# A nanobody interface on the ribonuclease VapC

The target was VapC, a bacterial ribonuclease from a family of toxin–antitoxin proteins.

Target sequence: MRVLLDTSVIVPALRGQQTLWERLQDVESAYLCVPVLAELLTGALRASNPPEAIAAVRQFASRFPPVLPCDEQTAALYAEIESHLRQQGTPIPVNDLWIAAVARQHHLLLATRDAHYERIPQLQVEVW

The binding site was a largely helical surface, where aromatic and aliphatic side chains lay among glutamines and an arginine. The binder was a nanobody, a single antibody domain with three binding loops, CDR1 to CDR3.

Starting nanobody: QVQLVESGGGLVQAGGSLRLSCAASGRTFSIPGMGWFRQAPGKERESVAAINLITGKTHYADSVKGRFTISRDNSKNTVYLQMNSLKPEDTAVYYCAAGTSEDIGSESDYDYWGQGTQVTVSS

Modelled complex:
């Protein structure tokens, strides 16, 4: 399976937990997206030693293909997802909408600790 | 699957230096930890040094602390063991190991092993 990694599965790995690395043994390929990288770098800037934390985030990201950007197609998918969830009365955070849109755009399974992504149509989700 | 290839072993006089290399290939994106183990004749295999490839954090056995240095070149998927002030008791087969654990102290944390390279330190 080809996966998009959400921030919630990455942060524990940067803190030394093994779950992500064990799960990655069973996937074909893994990707990061710009919204996730932004969350990781934002967290790194708030760490007790920001230069070390930023270096770890960049080193982590370098193991994967180039970080997937948000473009016009991503924006169209974002709008579709947001409209659907608003009509259902089940909104999710803005950054999570962008992450979900990138996953749908590239036909990637979203690996996350947050089950609220399971509400999104045409998105495969695994809770890790 | 990850493949590990060691190099740099050999014969050296006491007080000398050697640099071991371990090149990793295959599915390296899922491997956060690498380390060196050694096994002397008639003894159990023991941890020598380990490194977290994400953070650069290192660990050393007390018997080598201050003499050995583990380092990484992530662009080449390679770790190095610089061995200085070598003693006859450092004579062993040295094994590179890699695993899914960032906890770098235990042999059971490593799933992939090289074939080993002989280091012999003469008196």
């Amino acid at each position: 399976m080809r996966v998009l990694l959400d921030t919630s599965v990455i942060v524990p790995a940067l803190r030394g937990q093994q779950t992500l690395w064990e799960r990655l043994q069973d996937v074909e390929s893994a990707y990061l997206c710009v919204p996730v990288l932004a969350e990781l770098l934002t967290g790194a800037l708030r760490a007790s030693n920001p230069p070390e934390a930023i270096a770890a985030v960049r080193q982590f990201a370098s193991r994967f293909p180039p970080v997937l950007p948000c473009d016009e197609q991503t924006a169209a998918l974002y709008a579709e997802i947001e409209s659907h969830l608003r009509q259902q009365g089940t909104p999710i955070p803005v950054n999570d909408l962008w992450i979900a849109a990138v996953a749908r755009q590239h036909h990637l399974l979203l690996a996350t600790r947050d089950a609220h992504y399971e509400r999104i149509p045409q998105l495969q989700v695994e809770v890790w | 699957q990850v493949q590990l290839v060691e190099s740099g072993g050999g014969l050296v006089q006491a007080g000398g230096s050697l640099r071991l290399s371990c090149a990793a290939s295959g599915r390296t994106f899922s491997i956060p930890g690498m380390g060196w183990f050694r096994q002397a004749p008639g003894k159990e295999r023991e941890s020598v040094a380990a490194i977290n490839l994400i953070t650069g954090k290192t660990h050393y056995a007390d018997s080598v602390k201050g003499r050995f240095t583990i380092s990484r070149d992530n662009s080449k998927n390679t770790v190095y063991l610089q061995m200085n002030s070598l003693k006859p008791e450092d004579t062993a087969v040295y094994y590179c190991a890699a695993g899914t654990s960032e906890d770098i102290g235990s042999e059971s944390d490593y799933d992939y092993w090289g074939q080993g390279t002989q280091v012999t330190v003469s008196s």

Numbering runs sequentially along each chain and follows no antibody scheme. All structures and binding effects described here were computed, and only experiments could confirm them. Each mutant was made from, and compared with, the working design, meaning the best nanobody up to that point.

## The loops around target W21, Q25 and R63

The first mutant was T28E+T100Y. In CDR1, T28 had hydrogen-bonded through its backbone to target R63, while T100 in CDR3 had rested against target W21 and Q25. Predicted affinity decreased sharply, and no reliable binding arrangement emerged. A tyrosine ring may have crowded the space around threonine, but the two substitutions could not be judged separately.

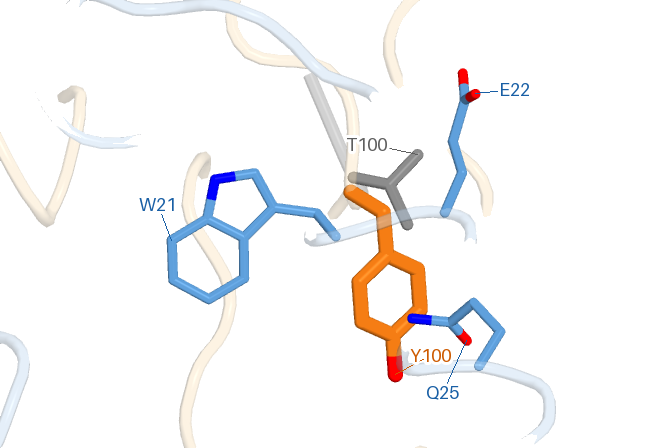
T100Y, laid onto the earlier pose beside target W21, E22 and Q25, with the old side chain gray, the new one orange and target residues blue. Dashes in these pictures mark polar contacts in a single prediction; the text follows the consensus of the predictions, so the two can differ.

I54F+E102P altered CDR2 and CDR3. I54 had nestled among target W21, A56, F60 and R63, and E102 had touched target G16 and W21, hydrogen-bonding to the latter. This mutant was predicted to bind far worse, with its placement uncertain. Either a bulky ring at 54 or a backbone-constraining proline at 102 could have been responsible.

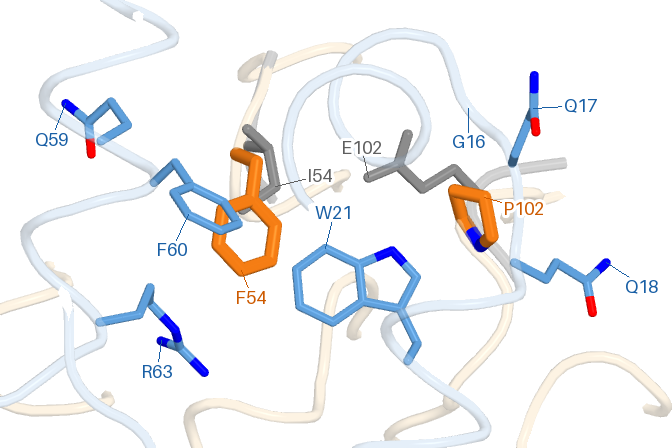
I54F+E102P, with target G16, W21, F60 and R63.

Next came S30F+L53Y. S30 in CDR1 had lain against target L24 and hydrogen-bonded to Q25 through both backbone and side chain; L53 in CDR2 had only grazed target Q59 and R63. The pair was computed to be strongly unfavorable. The model found no convincing complex, perhaps because one or both aromatic rings lacked room.

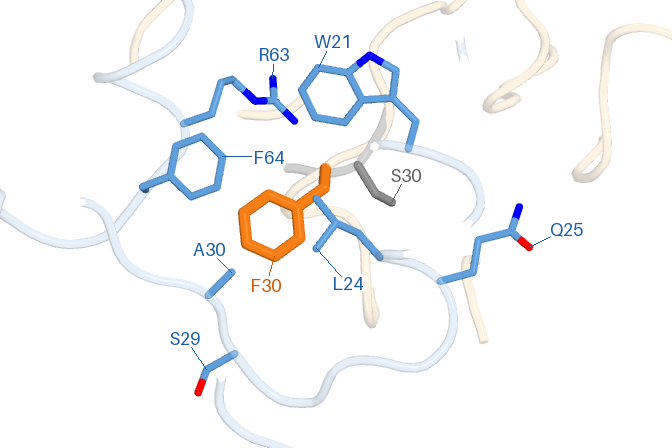
S30F, with target W21, L24, Q25 and R63.

T100Y+E102N replaced two CDR3 residues that had both touched target W21, with T100 also reaching Q25 and E102 reaching G16. Predicted affinity decreased, and the binding geometry was unresolved. Tyrosine at 100 had now appeared in two weaker mutants, which cast suspicion on its bulk without isolating it.

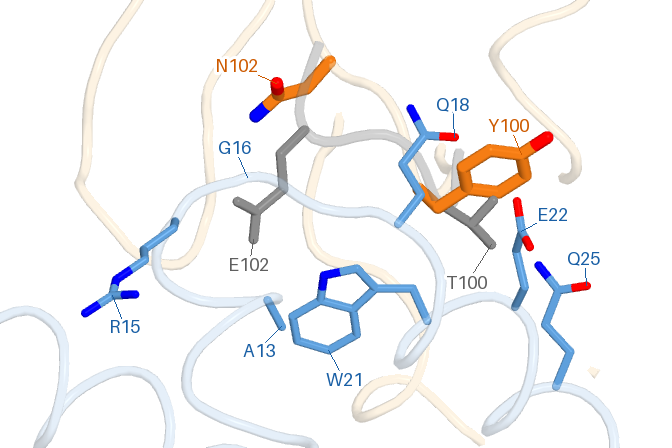
T100Y+E102N, with target G16, Q18, W21 and Q25.

S30G removed the serine side chain that had met target L24 and Q25. The mutant was predicted to bind much worse and had no dependable pose. In this design, the likely cost was the hydroxyl's hydrogen bond to target Q25, although glycine may also have loosened the loop.

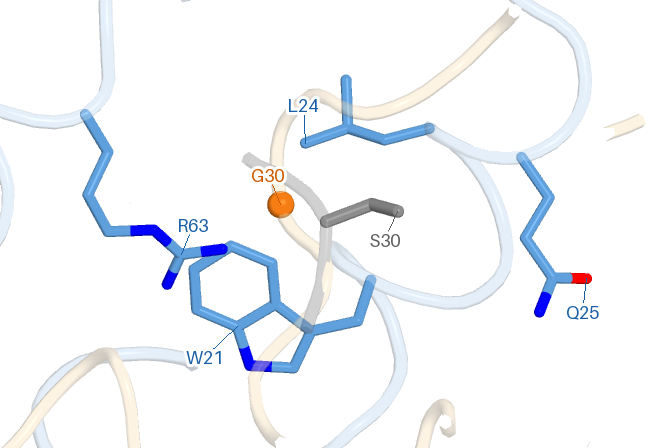
S30G, with target W21, L24, Q25 and R63.

## CDR3 and the hydrophobic patch facing CDR2

E102R reversed the charge of the glutamate that had contacted target G16 and W21. This was computed to be unfavorable. Arginine touched target G16 and hydrogen-bonded to its backbone but no longer met W21, and binder S30 lost its side-chain bond to target Q25. The new bond apparently did not compensate for those losses.

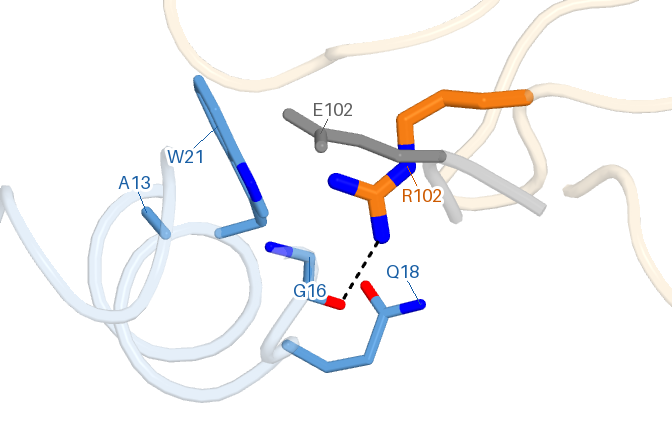
E102R, with the old binder laid onto the new pose near target A13, G16, Q18 and W21.

F29M+I54Y changed two hydrophobic contacts. F29 in CDR1 had sat against target L24, V27, R63 and F64, with a backbone hydrogen bond to R63, while I54 had occupied the patch by target W21, A56 and F60. Predicted affinity fell steeply, and the nanobody could not be placed with confidence. Methionine may have filled the phenyl ring's space poorly, or tyrosine may have overfilled isoleucine's.

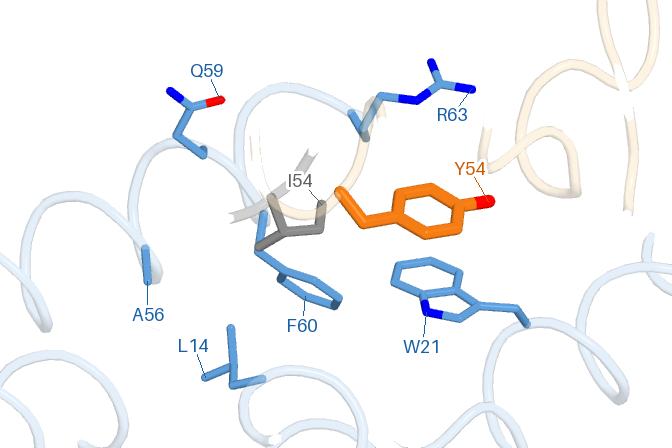
I54Y, with target W21, A56, F60 and R63.

S108K added a positive charge at a CDR3 position with no persistent target contact. The mutant was predicted to bind worse. Lysine also stayed clear of the target, yet binder F29 lost its backbone bond to target R63. Direct contacts at 108 did not explain the result.

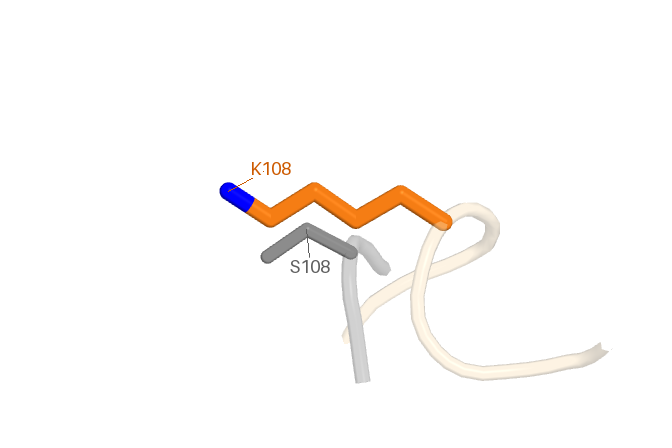
S108K, with no target residue close enough to be drawn.

E102M+D111Q removed two negative charges from CDR3. E102 had touched target G16 and hydrogen-bonded to W21, whereas D111 had made no lasting contact. Predicted affinity increased greatly, and this became the working design.

Methionine gave up the hydrogen bond but kept contact with target G16 and W21 and reached L14; Q111 remained off the target. Binder R27, S30 and L53 gained contacts with target V27, Q25 and R63, respectively. Meanwhile binder S30 lost both hydrogen bonds to target Q25, and binder F29 lost its bond to target R63. A flexible, nonpolar side chain plausibly suited the leucine and tryptophan surface better than a carboxylate, which is costly to strip of water. Neither substitution was tested alone, however, so the gain belonged to the pair.

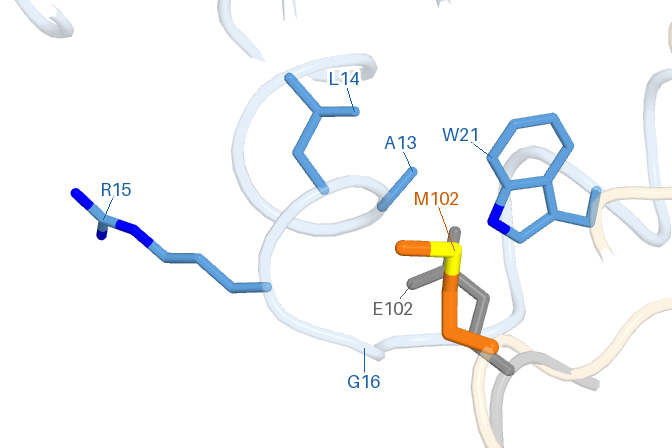
E102M, with target A13, L14, G16 and W21.

## Side chains facing target Q18, W21 and F64

With M102 and Q111 in place, I54F+S101G was tried. I54 had contacted target W21, A56 and F60, and S101 in CDR3 had just brushed target Q18. The combination was computed to be highly unfavorable and yielded no trustworthy pose. Every mutant with an aromatic at 54 had fared badly, suggesting a tight space, though each carried a second substitution.

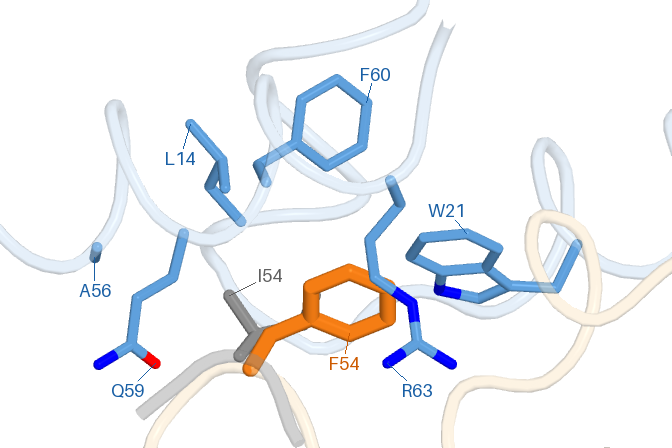
I54F, with target W21, A56, F60 and R63.

T100V exchanged a hydroxyl for a methyl group where threonine had lain against target W21 and Q25. Predicted affinity decreased. Valine kept both contacts, binder Q1 reached target Q25, and binder S30 regained its hydrogen bonds there, so the contacts did not account for the decline. The hydroxyl may have suited the neighboring glutamines better.

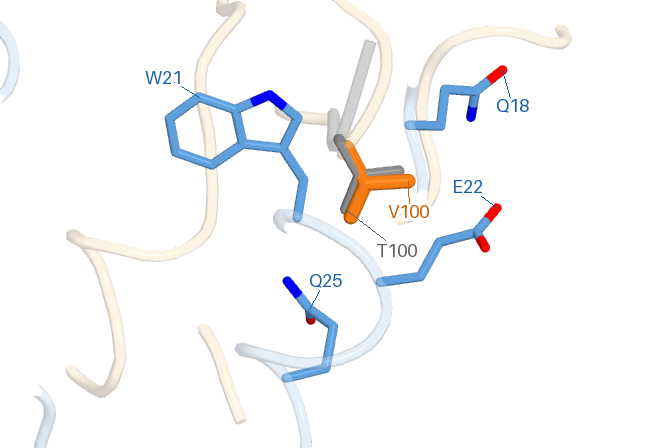
T100V, with target Q18, W21, E22 and Q25.

F29Y added a hydroxyl to the ring lying among target L24, V27, R63 and F64. Predicted binding was essentially unchanged, and the working design kept F29. Tyrosine retained the L24, R63 and F64 contacts and traded packing against target V27 for a hydrogen bond to its backbone. Binder I54 and framework residue N74 gained contacts with target R63 and Q59, respectively, and binder T100 bonded to target Q18. Either ring seemed to fit, and the added contacts brought no net benefit.

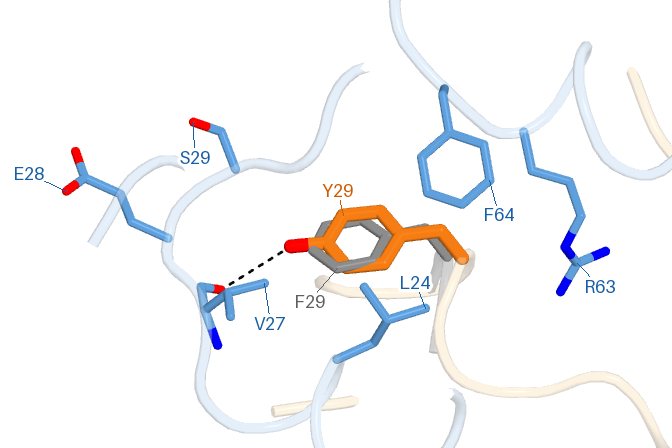
F29Y, with target L24, V27, R63 and F64.

T100S kept the hydroxyl but removed the methyl group of the threonine beside target W21 and Q25. The mutant was predicted to bind worse. Serine touched only target Q18, and binder R27, L53 and M102 lost their respective contacts with target V27, R63 and L14. Together with the valine result, this suggested that the position needed both threonine's branched shape and its polarity.

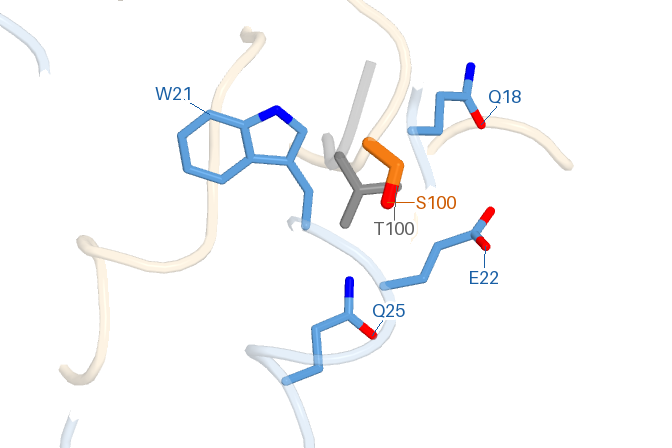
T100S, with target Q18, W21, E22 and Q25.

F29Y+M102P changed the ring facing target L24, V27, R63 and F64 along with the methionine spanning target L14, G16 and W21. This was computed to be unfavorable. Tyrosine sat much as it had alone, adding a backbone bond to target R63, but proline touched only target G16 and Q18. Since F29Y alone had been neutral, the loss pointed to M102P, probably because proline could not reach target L14 and W21.

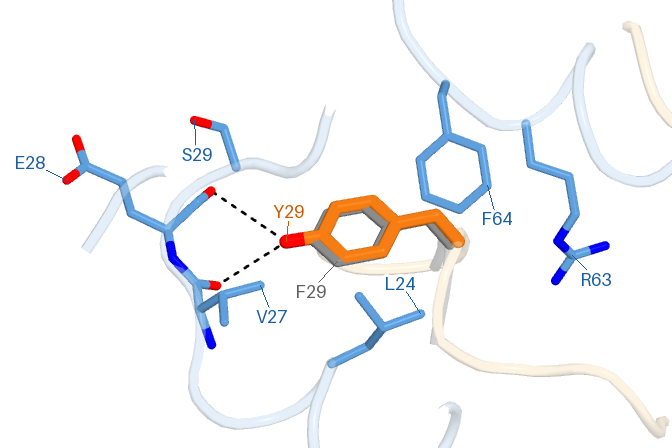
F29Y, with target L24, V27, R63 and F64.

## CDR1 along the target surface

P32V replaced the proline resting on target W21. Predicted affinity dropped substantially. Valine still touched W21, but the surrounding contacts shifted: binder T28 lost its backbone bond to target R63 while binder F29 gained one, binder R27 and S30 lost packing contacts, and binder T100 gained hydrogen bonds. Proline's rigid ring may have held CDR1 in a shape that matched the target.

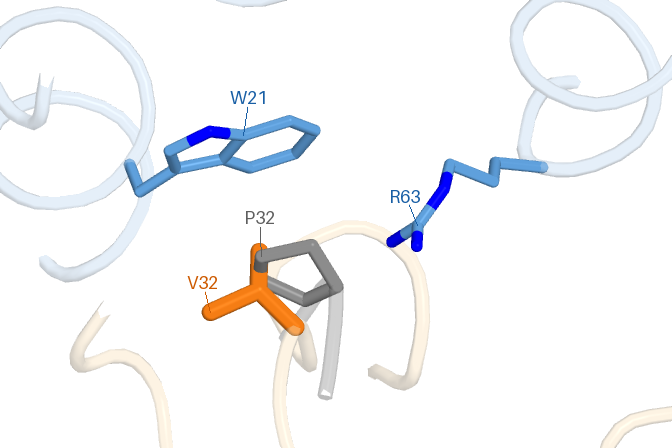
P32V, with target W21 and R63.

I31T put a polar side chain on a residue that had hydrogen-bonded to target R63 through its backbone. The substitution was computed to be roughly neutral and was not kept. Threonine made the same bond, as might be expected for a contact that did not involve the side chain.

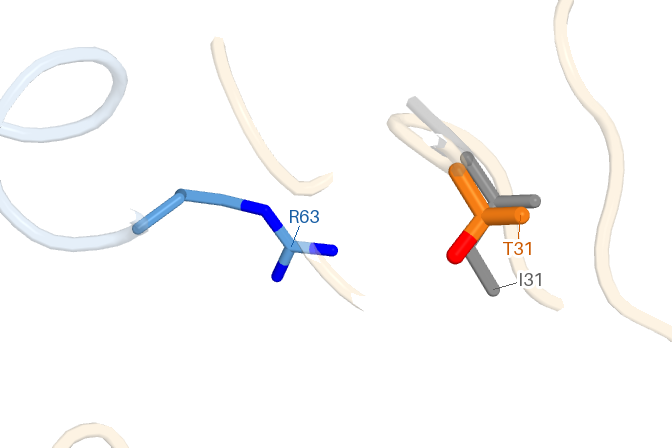
I31T, with target R63.

R27L replaced the binder arginine that had lain against target Q25 and V27 and hydrogen-bonded to their backbones. The mutant was predicted to bind far worse, with no well-defined pose. Leucine is shorter and has no side-chain hydrogen-bond donor, so it probably could not secure this end of the loop.

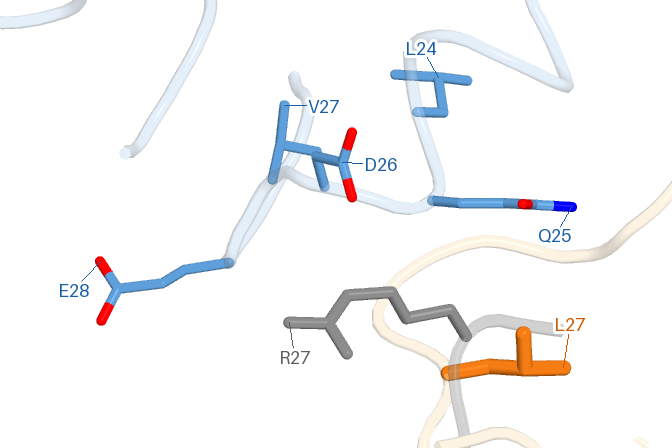
R27L, with target L24, Q25, V27 and E28.

S30G was then made in the design carrying M102 and Q111, where serine touched target L24 and Q25 without hydrogen-bonding to them. Predicted affinity increased, and the mutant became the working design. Glycine bonded to target Q25 through its backbone, while binder I54 gained contact with target R63, S101 with Q18, and Y112 with Q25. With no hydroxyl bond left to lose, removing the side chain may have let the loop settle closer. The same substitution had thus given opposite predictions in two backgrounds.

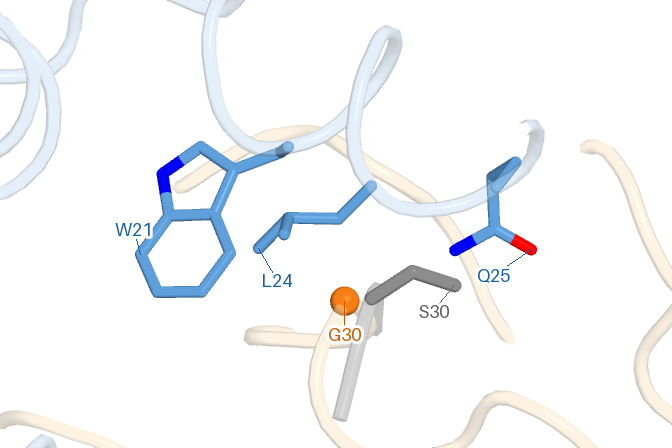
S30G, with target W21, L24 and Q25.

## The whole interface

The best design carried S30G+E102M+D111Q. It had a confidently modelled interface and was predicted to bind far better than the starting nanobody.

Final nanobody: QVQLVESGGGLVQAGGSLRLSCAASGRTFGIPGMGWFRQAPGKERESVAAINLITGKTHYADSVKGRFTISRDNSKNTVYLQMNSLKPEDTAVYYCAAGTSMDIGSESDYQYWGQGTQVTVSS

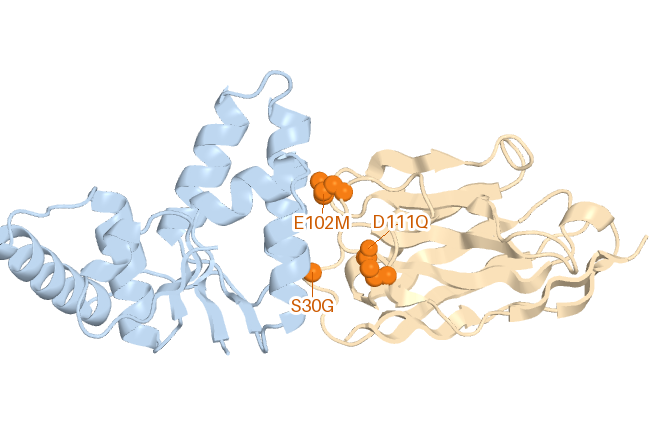
The final complex, with the target pale blue, the binder pale orange and the side chains that differ from the start as orange spheres.

The predictions favored a binder that surrounded target W21 with closely fitting side chains: a rigid proline at 32, isoleucine at 54, threonine at 100 and methionine at 102, the last introduced together with Q111. Threonine also hydrogen-bonded to target Q18 in the final model, and methionine extended to target L14.

Along CDR1, they favored arginine at 27 to bond to the target backbone, and phenylalanine or tyrosine at 29 against target L24, R63 and F64. Binder positions 28 and 31 held target R63 through their backbones, while G30 and Y112 engaged target Q25. Glycine at 30 was favored only once M102 and Q111 were present.

The predictions argued against leucine at 27, valine at 32, valine or serine at 100, arginine or proline at 102, and lysine at 108. Aromatic rings at 30, 53, 54 and 100 also looked risky, although they were only ever tested alongside other substitutions.